# Side-chain swaps in a minibinder against phosphopantetheine adenylyltransferase

The target was bacterial phosphopantetheine adenylyltransferase.

Target sequence: MTIAVCPGSFDPVTMGHKDIIVRAARMYERVIVAVAESPSRKAPLFSLEKRLKFLNSSLLGLDNVGVAGFDGLLVEFAKAKKASVIIKGLRAMTDFEYEFQMAQINHKLYPEIETVFLVARPRYSFLSSSTVKEVAVYGGCLDDLVPEEILIKASILFLASSFSLRSAQRRQ

Starting binder sequence: GRRSRERAIKRFKKFLERLLKKAKDKKEGFDEEEKEYIMEKMRRFSDEEREELKEYFEELLEEYFPGDDDYKFILKLQ

Modelled complex:
């Protein structure tokens, strides 16, 4: 049984993330979406529990996909799950040098692991969780970029941010 | 006057309640007309009036999305 892990913060999950996961699920017998509990760079917008919930809701109907949180090194999680593949999406904004280095380090730590990159579809090449948060604050359209459950959260974020507007700062 | 502003606040509170109830019941985000209306009305309220409306909005979130702690994180980003 070939087991792949799709790692990320998923804060929140986007249709770009879902596209990569669905494609991985067609290539491997089992896929585990590995959700980082404590992302190293920024405090997450959503709790781990909510990020797991959004993923589970978004991935309904994929019988060979599971979702789990992890803390610590990705390769130790992969080893514990007996996974042999790490799947990463490549987007225009991907820091490939960093990802290349991490793939080499992970392979050194766990020689049975391989890192596979899936090229993002053009429609998702600009899409990140950070982009979603920013577009939501300004009331931009997120249709088809995030799962429907996230659209309500984005709308609430837009409304919440509107209470802080000053009259002199209004857009035309 | 004062009564006219109080009526405007009351009307907008009713709008907020209908908006959140609709979002909950239909499981949809706000449409462009709703977003435009929000911005149009918010530019007319004073900072004090917007704060009163924000407090009411927080009460509505507990009513229509009880136990959903995500909105507490969202409000902290303000």
């Amino acid at each position: 049984m070939t087991i792949a892990v799709c790692p990320g913060s998923f804060d929140p999950v986007t249709m770009g993330h879902k596209d990569i996961i669905v494609r991985a699920a067609r290539m491997y017998e089992r896929v585990i979406v590995a959700v980082a509990e404590s992302p190293s760079r920024k405090a997450p917008l959503f709790s781990l529990e909510k990020r797991l919930k959004f993923l589970n809701s978004s991935l309904l109907g994929l019988d060979n996909v599971g979702v789990a949180g992890f803390d610590g090194l990705l390769v130790e999680f992969a080893k514990a799950k007996k996974a042999s593949v790490i799947i990463k999406g490549l987007r225009a904004m991907t820091d490939f040098e960093y990802e290349f280095q991490m793939a080499q380090i992970n392979h050194k730590l766990y020689p049975e692991i391989e890192t596979v990159f899936l090229v993002a579809r053009p429609r998702y090449s600009f899409l990140s969780s950070s982009t979603v948060k920013e577009v939501a604050v300004y009331g931009g359209c997120l249709d088809d970029l995030v799962p429907e459950e996230i659209l309500i959260k984005a709308s609430i974020l837009f409304l919440a941010s509107s209470f802080s507007l000053r009259s002199a700062q209004r857009r035309q | 006057g004062r009564r006219s502003r109080e009526r405007a606040i009351k009307r907008f509170k009713k709008f907020l309640e209908r908006l959140l109830k609709k979002a909950k019941d239909k499981k949809e985000g706000f449409d462009e007309e709703e977003k435009e209306y929000i911005m149009e009305k918010m530019r007319r309220f004073s900072d004090e009036e917007r704060e009163e409306l924000k407090e009411y909005f927080e009460e509505l979130l507990e009513e229509y999305f009880p136990g959903d702690d995500d909105y507490k994180f969202i409000l902290k980003l303000q």

All structures and effects on binding were computed rather than measured, with each outcome reflecting how a structure prediction model judged the interface.

## L16→F, R43→H and F45→Y

Applied to the starting binder, the first template, L16→F, R43→H and F45→Y made the modelled interaction much weaker. Binder L16, in helix 1, had rested against target L159. Binder R43, in helix 2, had made a backbone hydrogen bond to target S167, which the binder's loop residue F45 only grazed. The variant could not be placed reliably. A larger ring at position 16 may have crowded the interface, but no swap was tested alone.

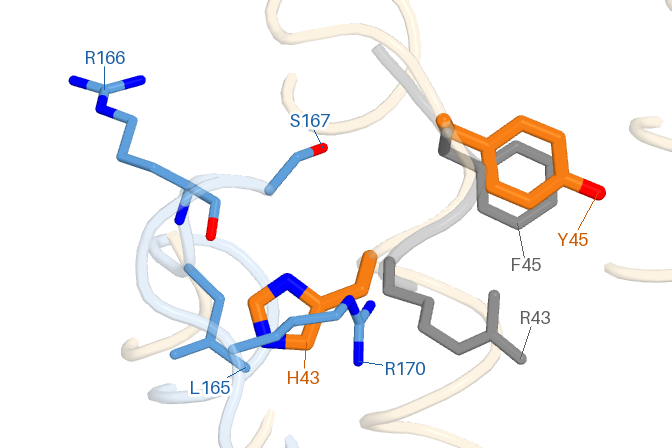
R43→H and F45→Y overlaid on the template near target S167 and R170, with old side chains gray, new ones orange and target residues blue. In every panel, a dashed line is a polar contact in that particular model; the text counts only contacts that most of the models share.

## M39→R, E58→V and Q78→V

Together, M39→R, E58→V and Q78→V were predicted to boost binding, and this variant became the template. In binder helix 2, R39 kept methionine's contact with target F158, gave up target L165 and added hydrogen bonds to the target backbone at Y138 and G139. Arginine plausibly suited this spot because its hydrocarbon stem can lie against a ring while its tip reaches backbone carbonyls.

The binder's terminal V78 still touched target A160 and S161, though without glutamine's hydrogen bond. Position 58, in helix 3, made no lasting contact before or after.

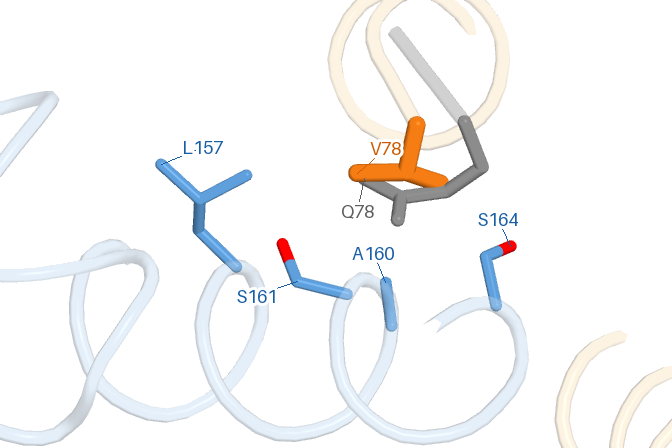
Q78→V beside target L157, A160, S161 and S164.

## G29→A and L61→M

With G29→A and L61→M, the modelled interaction became much stronger, and both swaps joined the template. Binder loop residue G29 had only brushed the target, whereas alanine settled against target L151 and I152. Its methyl group may have both covered this nonpolar patch and steadied the loop. In helix 3, M61 met target I156 as leucine had.

Elsewhere, binder F65, D70 and I74 gained contacts with target I156, L45 and A160, respectively. Binder Y71 left target K153 and I156, and D70 lost its packing against target K50 while keeping the salt bridge. Either swap, or both, could have driven the gain.

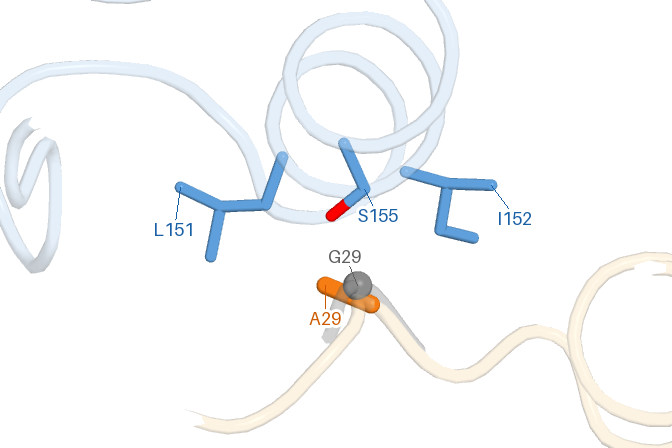
G29→A beside target L151, I152 and S155.

## K27→R and F30→Y

The loop swaps K27→R and F30→Y were predicted to diminish binding sharply. Binder K27 had hardly reached target I152, but F30 had nestled against target S155, I156 and L159, with a backbone hydrogen bond to S155. No dependable complex emerged. One possible reason was that tyrosine brought a hydroxyl into largely nonpolar surroundings.

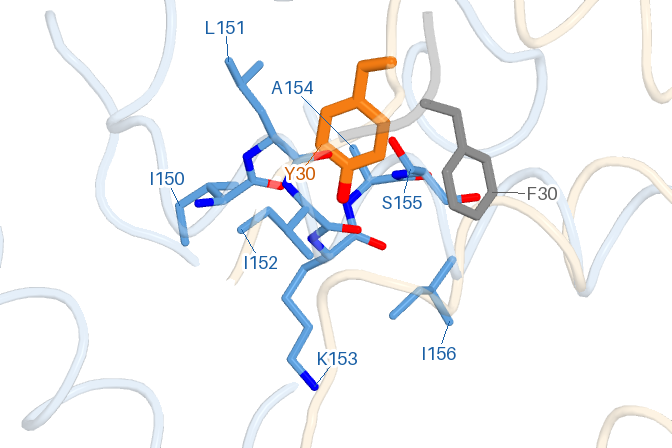
F30→Y overlaid on the template near target I152, S155 and I156.

## D70→E, K76→A and V78→Q

A far weaker modelled interaction followed D70→E, K76→A and V78→Q. Binder D70, in helix 4, had formed salt bridges with target K50 and K153 while lying against target L45 and F46. Binder K76 had made no persistent contact, and V78 had touched target S164 in this template. The variant's placement was uncertain. Because the starting binder had accommodated Q78, suspicion fell mainly on the longer acid at position 70.

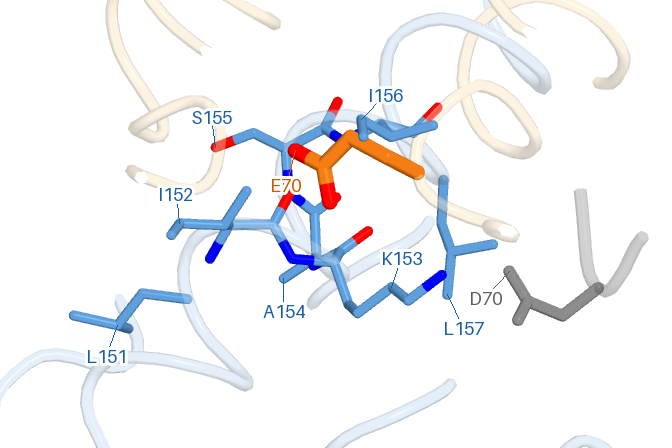
D70→E overlaid on the template near target K153, I156 and L157.

## I9→V and D70→E

Pairing I9→V with D70→E also weakened the modelled interaction greatly, leaving no trustworthy arrangement of the two chains. Binder I9, in helix 1, had no regular partner on the target. The swap shared with the previous variant was therefore the likelier cause. Glutamate keeps aspartate's charge, but its extra methylene may have carried the carboxylate out of register with the two target lysines.

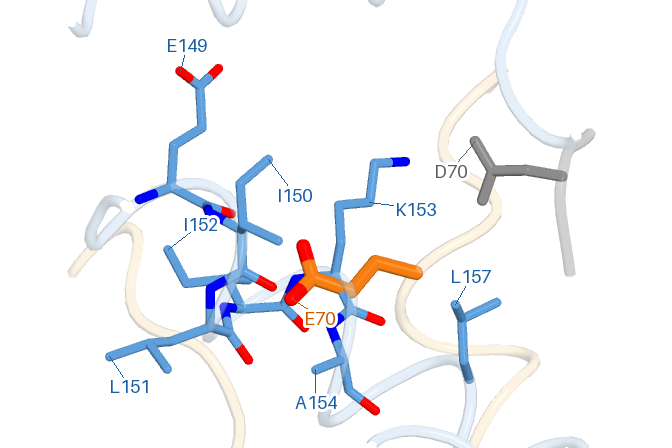
D70→E overlaid on the template near target E149, K153 and L157.

## E28→L, E32→D and F57→H

Predicted binding fell steeply with E28→L, E32→D and F57→H. Binder E28, in a loop, and E32, in helix 2, had only skimmed target I152 and C141, respectively. By contrast, F57 in helix 3 had pressed against target L159, A160 and F163. The variant had no reliable binding mode, perhaps because histidine's polar ring was costly to bury there.

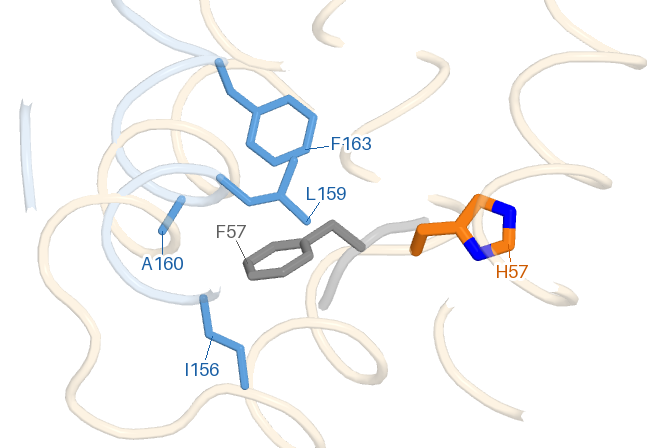
F57→H overlaid on the template near target I156, L159, A160 and F163.

## R50→K and F57→M

The helix 3 swaps R50→K and F57→M left the modelled interaction essentially unchanged, and the template was retained. Binder M57 reached the same target residues as phenylalanine: L159, A160 and F163. At binder position 50, lysine traded arginine's contact with target F163 for a hydrogen bond to the backbone of target L165. Binder Y71 also regained target I156. Position 57 thus seemed to need nonpolar bulk more than a ring, although the two swaps could have offset each other.

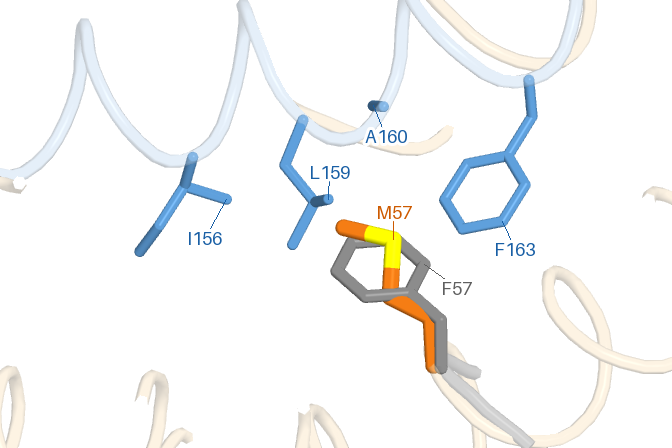
F57→M beside target I156, L159, A160 and F163.

## K35→L, R43→H and D68→W

Combining K35→L, R43→H and D68→W was predicted to diminish binding greatly. In helix 2, L35 lay along target G139, G140 and C141, but lacked lysine's hydrogen bond to the G139 backbone and its contact with target F158. Binder loop residue W68 spread over target K153, I156 and L157, at the cost of aspartate's salt bridges to target K50 and K153. Binder position 43, previously disengaged, just grazed target L165.

Some packing appeared elsewhere, but binder L16 left target L159, binder I38 left target F158, and binder F30 lost its backbone hydrogen bond. New nonpolar contact apparently could not repay these losses.

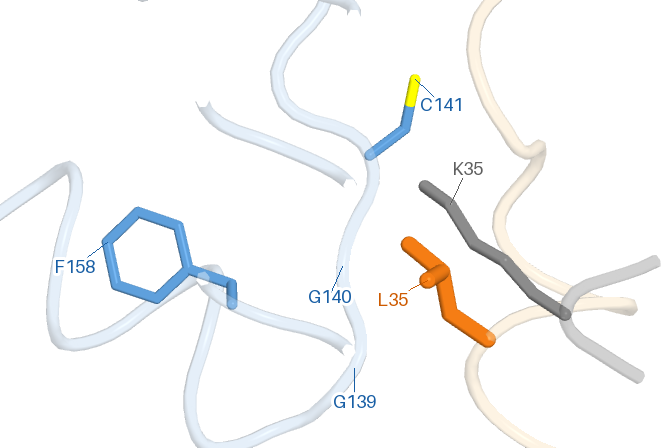
K35→L beside target G139, G140, C141 and F158.

## A29→P and R39→M

The modelled interaction grew far weaker with A29→P and R39→M, and the binder's position became uncertain. The swaps replaced the alanine that had met target L151 and I152 and the arginine that had bonded to target Y138 and G139. Since the starting binder had docked with M39, that reversal seemed an incomplete explanation. Proline may have forced an unsuitable shape on the loop just before binder F30.

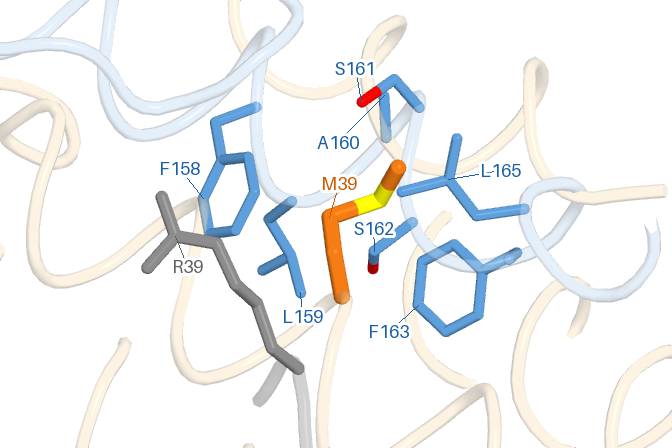
R39→M overlaid on the template near target F158, S162 and L165.

## E28→Y and D70→M

E28→Y and D70→M brought a large drop in predicted binding. The binder adopted a different orientation, in which Y28 leaned on target I152 more than glutamate had, while M70 found no stable partner. Uncharged methionine could not reproduce the salt bridges to target K50 and K153, suggesting that D70 had helped to orient the binder.

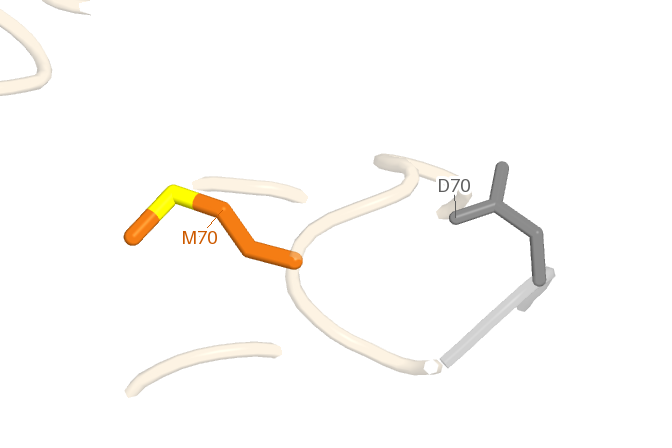
D70→M with the template binder overlaid on the variant and no target residue near enough to draw.

## K27→F, K35→Q and D68→F

The variant carrying K27→F, K35→Q and D68→F had a much weaker modelled interaction and could not be positioned with confidence. Binder K27 had been peripheral, but K35 had bonded to the backbone of target G139, and binder D68 had paired with target K50 and K153. Losing those polar links was a plausible cause, though positions 35 and 68 again changed together and could not be weighed separately.

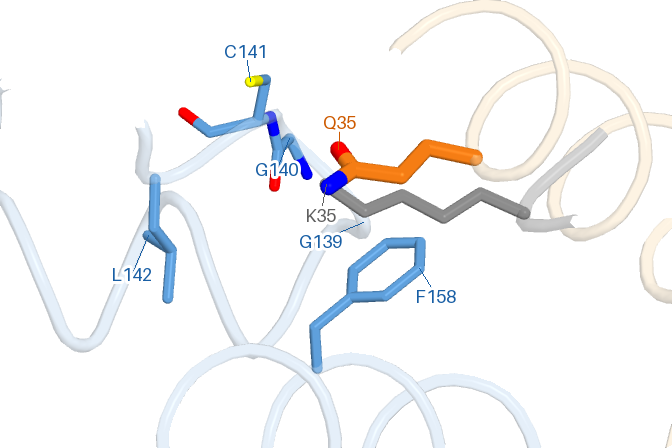
K35→Q near target G139, G140, C141 and F158.

## L16→M and R39→Q

L16→M with R39→Q was predicted to diminish binding, plainly but not drastically. Binder M16 preserved leucine's contacts with target L159 and F163. Binder Q39 stayed against target F158 but made neither of arginine's hydrogen bonds to target Y138 and G139. Packing also shifted elsewhere, with binder L20 and F57 gaining target I156. The simplest reading was that the shorter glutamine could not reach the target loop.

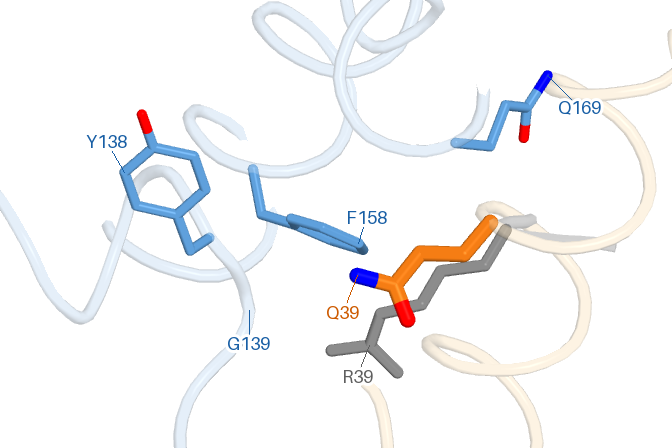
R39→Q near target Y138, G139, F158 and Q169.

## S4→D, E28→K and F73→Y

After S4→D, E28→K and F73→Y, the modelled interaction was far weaker, with no credible docking geometry. Binder S4, in helix 1, had made no sustained contact, E28 had scarcely met target I152, and binder F73, in helix 4, had rested on target L45. An added hydroxyl may have disturbed that last pairing, but the contacts offered no clear explanation.

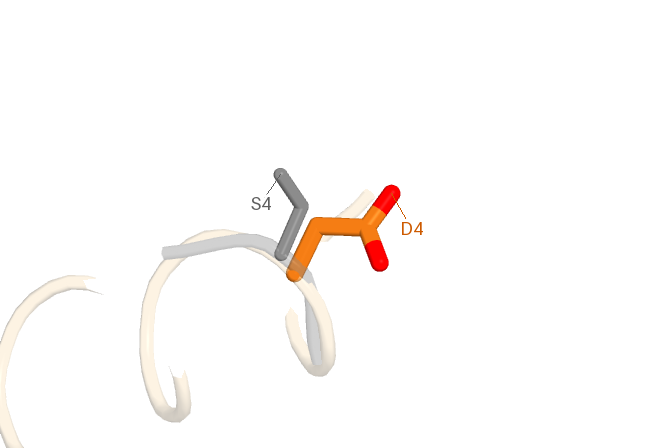
S4→D overlaid on the template, with no target residue near enough to draw.

## R39→L and K54→V

Predicted binding was greatly diminished by R39→L and K54→V, and no convincing complex was obtained. Leucine's side chain could not supply arginine's hydrogen bonds to target Y138 and G139. Binder K54, in helix 3, had lain against target F163, and valine is both shorter and less suited to helices. Since methionine and glutamine at position 39 had each allowed docking without those bonds, leucine's shape or the valine probably added to the loss.

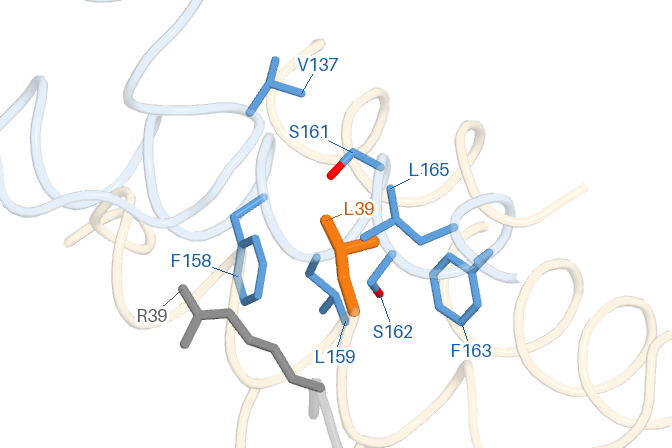
R39→L overlaid on the template near target V137, F158 and S162.

## What the predictions favored

The best design carried M39→R, E58→V, Q78→V, G29→A and L61→M. Its interface was confidently predicted, and its modelled interaction was much stronger than that of the starting binder.

Final binder sequence: GRRSRERAIKRFKKFLERLLKKAKDKKEAFDEEEKEYIREKMRRFSDEEREELKEYFVELMEEYFPGDDDYKFILKLV

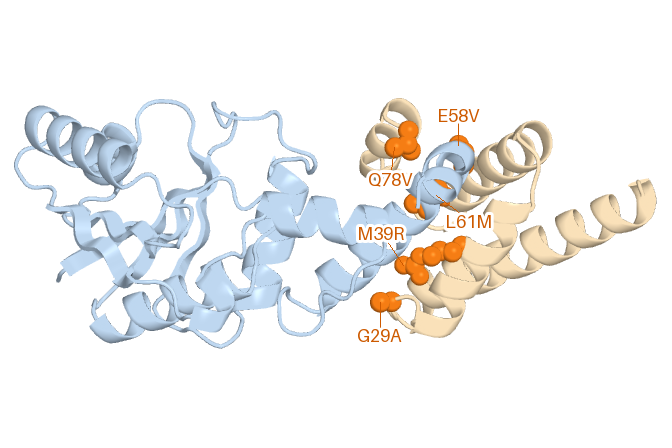
The whole final complex, with the target pale blue, the binder pale orange and side chains that differ from the start as orange spheres.

The predictions favored a nonpolar cradle for the target helix bearing I156, L159, A160 and F163, built chiefly from binder L16, F30, I38, M42, L53, F57 and M61. Methionine appeared acceptable at position 57, and a small alanine at 29 extended the cradle to target L151 and I152.

Two polar anchors completed the preferred interface. Long, basic side chains at binder positions 35 and 39 lay against target F158 and hydrogen-bonded to the backbone of the target's Y138–G139 segment. Aspartates at binder positions 68 and 70 paired with target K50 and K153, and even glutamate at 70 appeared only in much poorer variants.

Because every variant combined swaps, these preferences remained inferences. Taken together, the predictions argued against proline at 29, more polar rings at 30 and 57, and trading the charged anchors for neutral or hydrophobic side chains.